Shaping a minibinder against a Deinococcus peroxiredoxin

Our target is a thioredoxin-dependent peroxiredoxin from Deinococcus, or possibly one domain of it: MSLRSGQAAPLFEARSDDGRRVALRELRGEWVALFFFSGALTPAGRLEAQQFEAVQRDFQQLGAQVIGVSSDTEASQALLRQTCQLSFPLLPDAQRRIGKAYGVLGGALGLLGFNQRRTFLIDPAGRVAYVWRGVKPNRHAAEVLCELSRQQGQAGPRSQQISHGPV

We start from this helical minibinder of 83 residues: SEEEEEEAFNKYVDKNYSGSEQRKLKALFKLKRKLDRIADELHHHAHHHHHHHHHHLRKLIKEFREVLREFVDMYLEVEDILE

Computed backbone of the complex, before any changes:
């Protein structure tokens, strides 16, 4: 069963690789870009994490928290953080409870202890606003940022005050 | 357990892949396990406030880099069939 837009995002509470406590319930009022990457030591995982770091400030300016999840232990995620100088939380989901709840386990990747690459955009009410599957790490963080901006424009009550509006 | 995980992986691979692919995927599994163990050992050294096991730490870092290279090489060989 795939988690879809409009559904409540499964709750989780975990300690990041660098000791920060992250609880989804406590992130109400903020947007969350929750990305599941294949693994801390995989080339795709490294590239995806670097791409999110490159635009981390843009997410912060839009009121969004970036959080990465893999089935790695704290040790492997700490190495990723150190080598890529990451600033956002990485959640070591070694018991795969978060991955199971979000439906990112399965296939050969799942049996290797890697996640399927998926990203969930979660709105301030704790609902899934958008889901990406088949993620290509190279441009993905920019795609998420673009969608976040689009979602916030849809939720904004103020009409565009453009002098040349349609009619 | 680790043994149960390896058996489940081997069964899945035997069922879903060819002989050449099977060998590569099983090698990748073993490389990942070894890499995870070395990463845990490196992490343990960082947390104990031990100083001055320079030769052991240097040896461990060298092993990590070698295993990581092998892992990445194998991962890239099978990346398309993992996806």
């Amino acid at each position: 069963m795939s988690l879809r837009s409009g559904q409540a995002a499964p709750l989780f509470e975990a300690r990041s690789d660098d000791g920060r406590r992250v609880a989804l319930r406590e992130l109400r009022g903020e947007w969350v870009a929750l990305f599941f990457f294949s693994g801390a030591l995989t080339p795709a995982g490294r590239l995806e994490a670097q791409q999110f770091e490159a635009v981390q400030r843009d997410f912060q300016q839009l009121g969004a928290q970036v959080i990465g999840v893999s089935s790695d232990t704290e040790a492997s995620q700490a190495l990723l953080r150190q080598t890529c100088q990451l600033s956002f939380p990485l959640l070591p989901d070694a018991q795969r409870r978060i991955g199971k709840a979000y439906g990112v386990l399965g296939g050969a990747l799942g049996l290797l202890g890697f996640n399927q690459r998926r990203t969930f955009l979660i709105d301030p009410a704790g609902r899934v606003a958008y889901v990406w599957r088949g993620v290509k790490p190279n441009r993905h963080a920019a795609e998420v940022l673009c969608e976040l901006s689009r979602q916030q424009g849809q939720a904004g009550p103020r009409s565009q005050q453009i002098s040349h509006g349609p009619v | 357990s680790e043994e149960e995980e390896e058996e489940a992986f081997n069964k899945y691979v035997d069922k879903n892949y060819s002989g050449s692919e099977q060998r590569k995927l099983k090698a990748l599994f073993k490389l990942k396990r070894k890499l995870d163990r070395i990463a845990d050992e490196l992490h343990h050294h960082a947390h104990h406030h031990h100083h001055h096991h320079h030769h052991h730490l240097r040896k461990l870092i060298k092993e990590f880099r070698e295993v990581l290279r092998e892992f990445v090489d194998m991962y890239l060989e099978v990346e398309d069939i993992l996806e």

The site on the target includes a greasy stretch with A108, L109, L111, L112 and F114, a ridge formed by L41, T42 and P43, and a more polar region from T73 to L79. Every structure and outcome here comes from computer prediction, with nothing measured at the bench. Mutations are always in the binder, and we compare each variant with the best design so far, the reference.

We begin with F71→P and Y75→N, which are predicted to weaken binding greatly. In the reference, both rings lie against target T42 and F114, and Y75 also covers target P43. The variant cannot be placed reliably, plausibly because it loses both rings and puts a proline into helix 3.

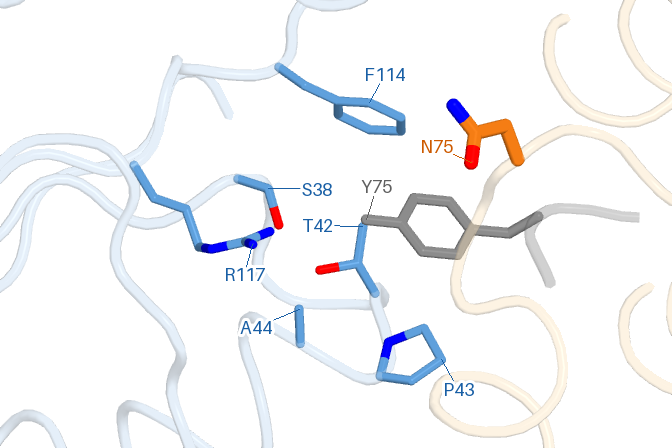
Y75→N, laid onto the reference pose near target T42, P43 and F114, with the old side chain gray, the new one orange and the target blue. Here and below, any dashes link polar atoms that lie close in one sampled model; only those that persist from model to model count as bonds in the text.

With K32→R, L68→H and E83→T, the modelled interaction is essentially unchanged, so the reference stays. R32 forms a salt bridge with target D72 and hydrogen bonds to the target backbone at L112 and G113, while H68 bonds to the backbone of target L41. Position 83 gives up its salt bridge with target R117, but binder E79 takes up that partner. Gains and losses may cancel.

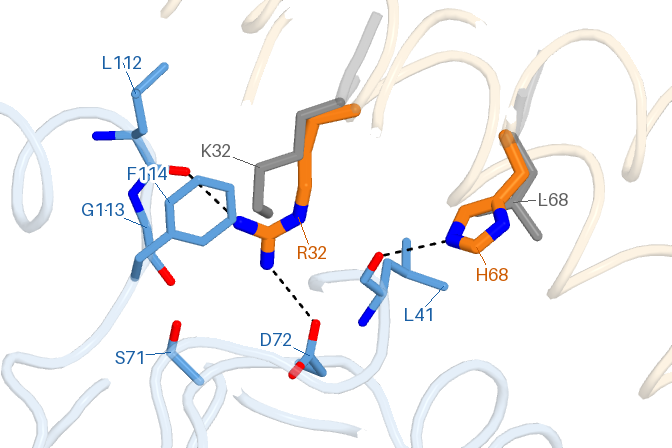
K32→R and L68→H among target L41, D72, L112, G113 and F114.

Combining F9→Q, K32→R and H43→V makes the modelled interaction much weaker. Originally F9 rests on target L111 and L112, and H43 on target E74 and A75. There is no trustworthy new pose to read, though a polar glutamine seems a poor match for leucines.

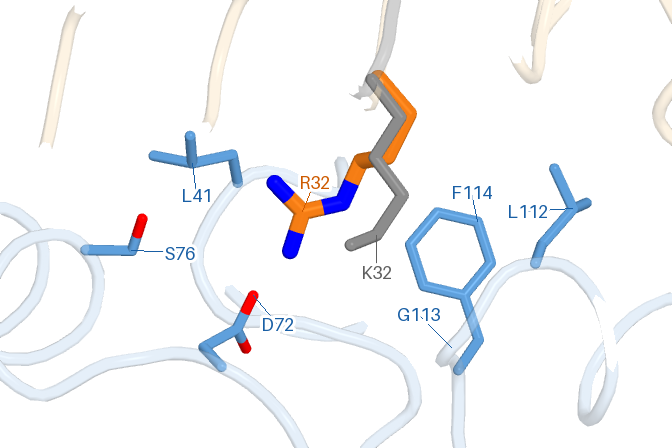
K32→R, laid onto the reference pose near target D72, L112 and F114.

A8→R with E83→L is predicted to weaken binding, and again the placement is uncertain. A8 only grazes target L111, so arginine would bring a charge to a greasy edge, while leucine cannot keep the salt bridge from position 83 to target R117. Either could contribute.

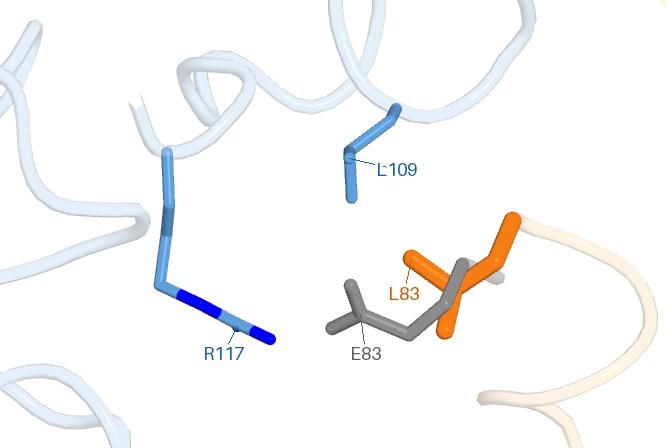
E83→L beside target L109 and R117.

Next come Y12→L, H47→G and F64→Y, and the modelled interaction gets weaker. Y12 spans target G107, A108 and L111, but leucine reaches only L111. Y64 keeps target L79 and lets go of target L41. Position 47 has no lasting contact either way, although glycine may loosen its helix. The new contacts that appear elsewhere apparently do not compensate.

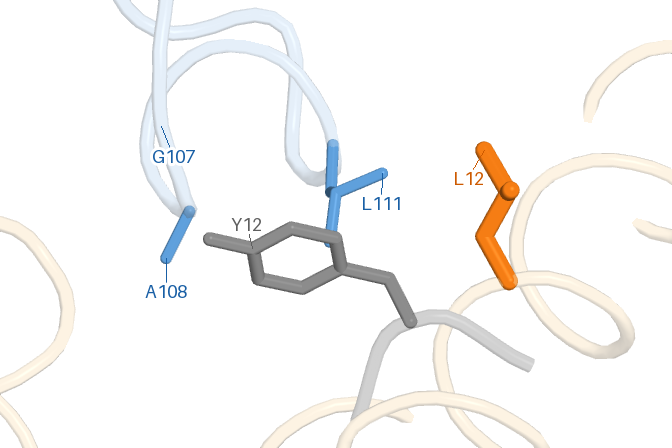
Y12→L beside target G107, A108 and L111.

K32→R together with V72→S is predicted to strengthen binding, and this becomes our reference. Arginine keeps lysine's packing on target L112 and F114 and adds a hydrogen bond to the L112 backbone. Serine, like valine, touches target P43, now joined by binder L76, and binder E79 pairs with target R117. Arginine's long stem and polar tip seem to suit this spot, but the credit belongs to the pair.

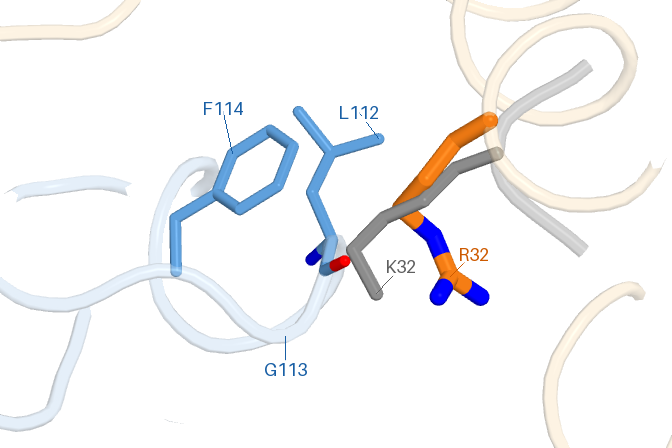
K32→R against target L112, G113 and F114.

With D36→T, H43→Y and L82→I, the modelled interaction gets stronger, and we carry all three forward. Threonine makes no lasting contact, but it removes a negative charge close to target D72. Y43 keeps histidine's packing on target E74 and A75, extends to A78 and hydrogen bonds to E74. I82 covers target A108, L109 and L112, as leucine did. Less repulsion and a longer ring are both plausible causes.

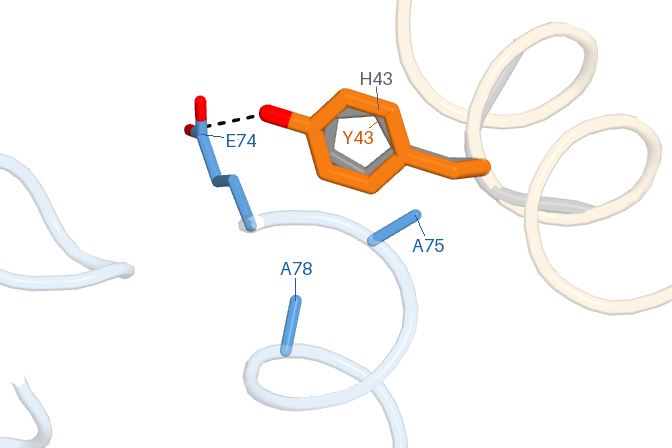
H43→Y beside target E74, A75 and A78.

Now take F9→L and A39→I, which are predicted to weaken binding. L9 still meets target L111 and L112. Isoleucine presses on target L41, A75, S76 and L79, which alanine only brushes. However, binder R32 swings from target L112 toward S71 and D72, and binder Y43 loses its packing on target E74. Filling this gap may displace the neighbours.

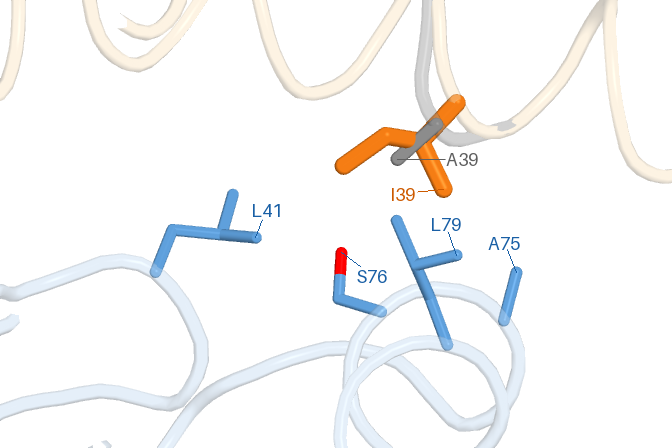
A39→I among target L41, A75, S76 and L79.

The pair S20→K and E83→T gives a weaker modelled interaction. Position 20 stays clear of the target, whereas position 83 loses target L109 and the salt bridge with R117. The same threonine appeared earlier in a neutral variant, but there binder E79 gained a bridge to R117. Here that bridge already exists, so it probably cannot offset the loss.

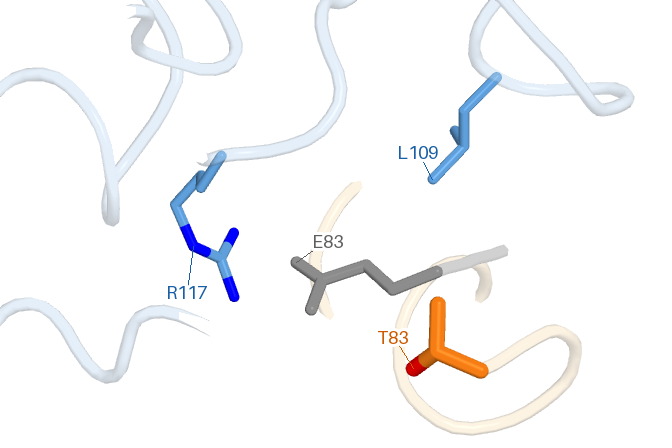
E83→T near target L109 and R117.

A8→L with Y75→N is predicted to weaken binding sharply. Leucine finds no lasting contact where alanine skimmed target L111. N75 still touches target T42 and P43, but loses tyrosine's packing on F114 and its hydrogen bond to S38, and binder F64, I82 and E83 shed contacts too. Asparagine appears too short to stand in for the ring.

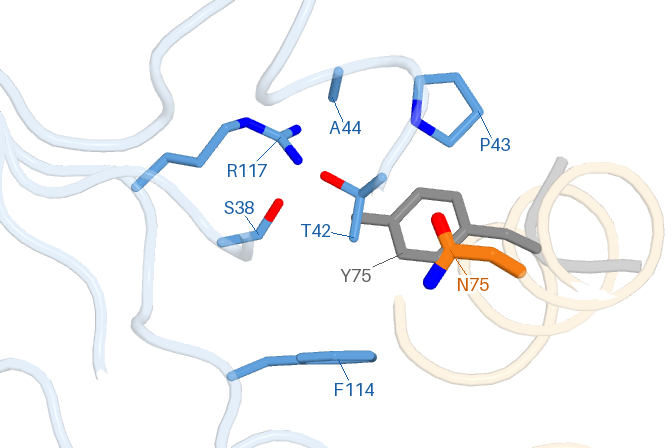
Y75→N near target S38, T42, P43 and F114.

When Y12→L is paired with A39→F, the modelled interaction weakens. L12 holds target A108 and L111 but misses G107. F39 lies on target A75, S76 and L79, while binder Y43, one turn away, loses target E74 and A78, hydrogen bond included. Bulk at 39 may again be disturbing that tyrosine.

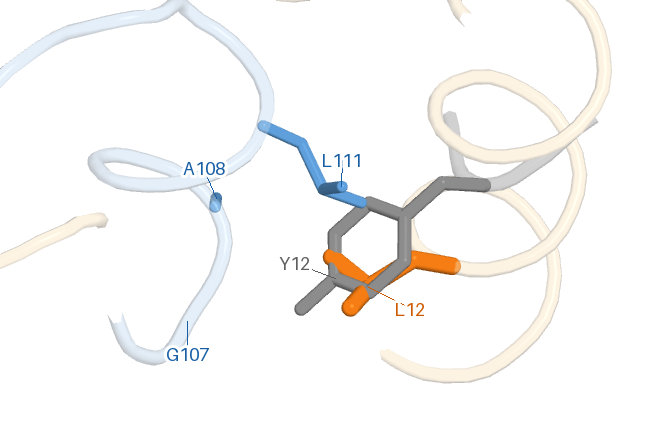
Y12→L near target G107, A108 and L111.

A39→L and Y43→H are predicted to weaken binding. Leucine settles on target A75 and S76, but histidine keeps only A75, giving up tyrosine's hold on E74 and A78. Binder F64 also leaves target L41. This fits a preference for a small residue at 39 and a long ring at 43, without separating the two.

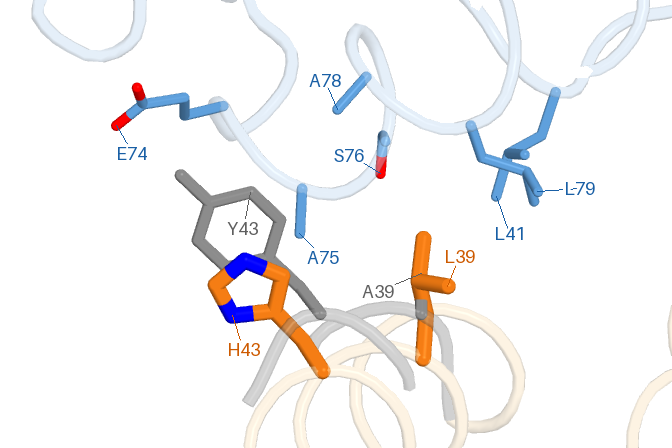
A39→L and Y43→H near target L41, E74, A75, S76 and A78.

F9→L with L68→H makes the modelled interaction stronger, giving us a new reference. L9 preserves the packing on target L111 and L112. H68 stays against target L41 and adds a hydrogen bond to its backbone, and binder D40 regains its bond to target T73, though binder E83 slips off target L109. The new bonds are a reasonable explanation, but both mutations have appeared before in variants that made no gain, so context seems to matter.

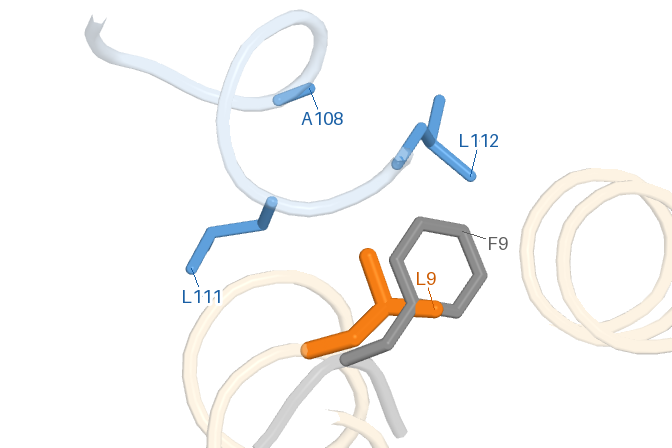
F9→L near target A108, L111 and L112.

Y12→L, F29→I and R32→T together are predicted to weaken binding substantially. I29 still touches target L112, but L12 loses all steady contact. T32 gives up both packing and hydrogen bonding at target L112 and only skims F114. Shortening three side chains probably leaves this greasy stretch poorly covered.

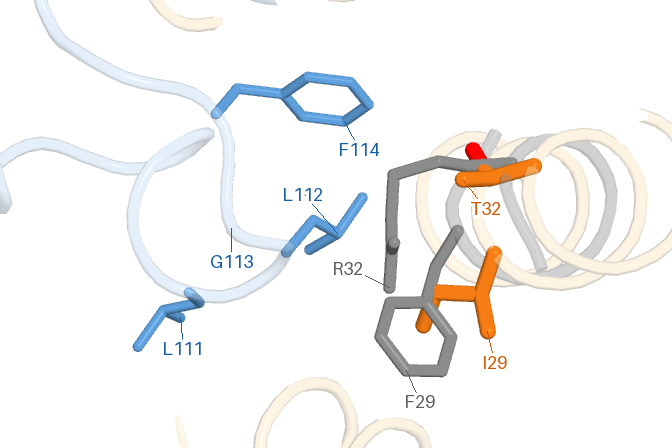
R32→T and F29→I near target L111, L112 and F114.

For L28→I and R32→Q, the modelled interaction gets weaker. Both original residues touch target L112 and F114. Now I28 meets only L112 and Q32 only F114, and the backbone hydrogen bond is gone. Glutamine can donate such a bond, but may lack the reach.

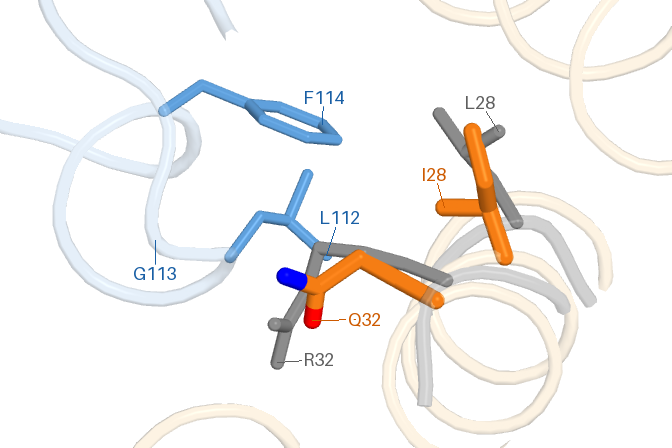
R32→Q and L28→I beside target L112, G113 and F114.

E7→K, G19→K and L25→I leave predicted binding about where it was, and are not kept. Positions 7 and 19 have no lasting target contact before or after. I25 sits more firmly on target L112 than leucine does, with no evident benefit to the variant.

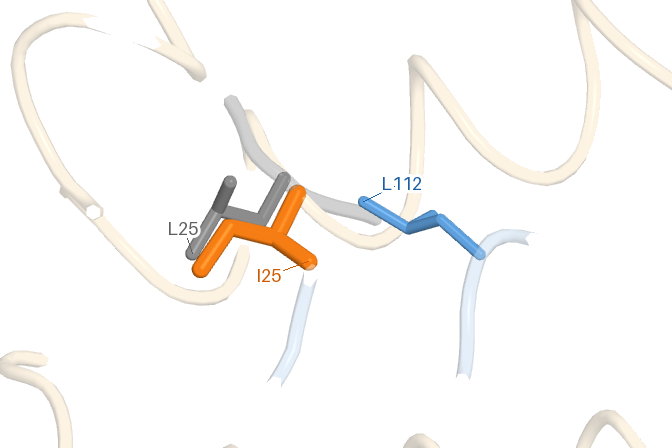
L25→I next to target L112.

A39→P and L76→F are predicted to weaken binding by a wide margin. F76 touches target P43 as leucine did, and P39 packs on target A75 and L79. Yet distant contacts fail, including binder L28 on target L112 and the bridge from binder E79 to target R117. A proline within helix 2 may distort the whole binding face.

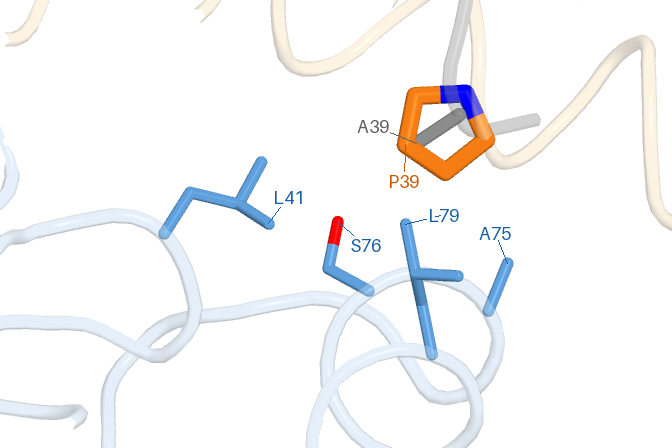
A39→P among target L41, A75, S76 and L79.

With F29→D and L35→F, the modelled interaction becomes far weaker. The partners are unchanged, target L112 for position 29 and target L41 for 35, but aspartate sets a charge against a leucine, which is probably costly. The larger F35 may also shift the helices, as binder Y75 loses its bond to target S38 and binder I82 leaves target A108.

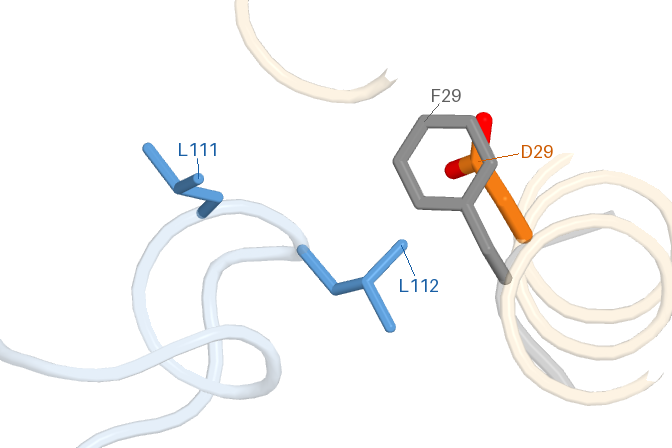
F29→D beside target L111 and L112.

The best design therefore carries F9→L, K32→R, D36→T, H43→Y, L68→H, V72→S and L82→I. Its pose is confidently modelled, and it is predicted to bind far more strongly than the starting design: SEEEEEEALNKYVDKNYSGSEQRKLKALFKLRRKLTRIADELYHHAHHHHHHHHHHLRKLIKEFREVHREFSDMYLEVEDIIE

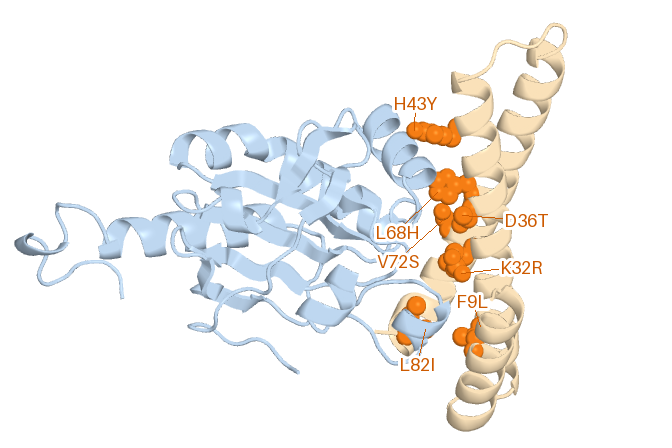
The final complex, with the target pale blue, the binder pale orange and the side chains that differ from the start as orange spheres.

So what does this target want? Since mutations always came in groups, these preferences are inferences. The predictions favor hydrophobic cover over the target's stretch from A108 to F114, supplied by binder L9, L28, F29 and I82 and the broad ring of Y12. On the target's ridge from L41 to P43, they favor keeping binder L35, F64, F71 and especially Y75, whose hydroxyl also reaches target S38.

They also favor side chains that pack and hydrogen bond at once: arginine at 32 for the target's L112 backbone, tyrosine at 43 for its E74, and histidine at 68 for its L41 backbone. Binder acids at 79 and 83 suit target R117, and one at 40 suits target T73, while a neutral residue at 36 avoids repelling target D72. The predictions argue against anything larger than alanine at 39, shorter side chains at 12, 32, 43 or 75, charges against the target's leucines, and prolines inside the binding helices.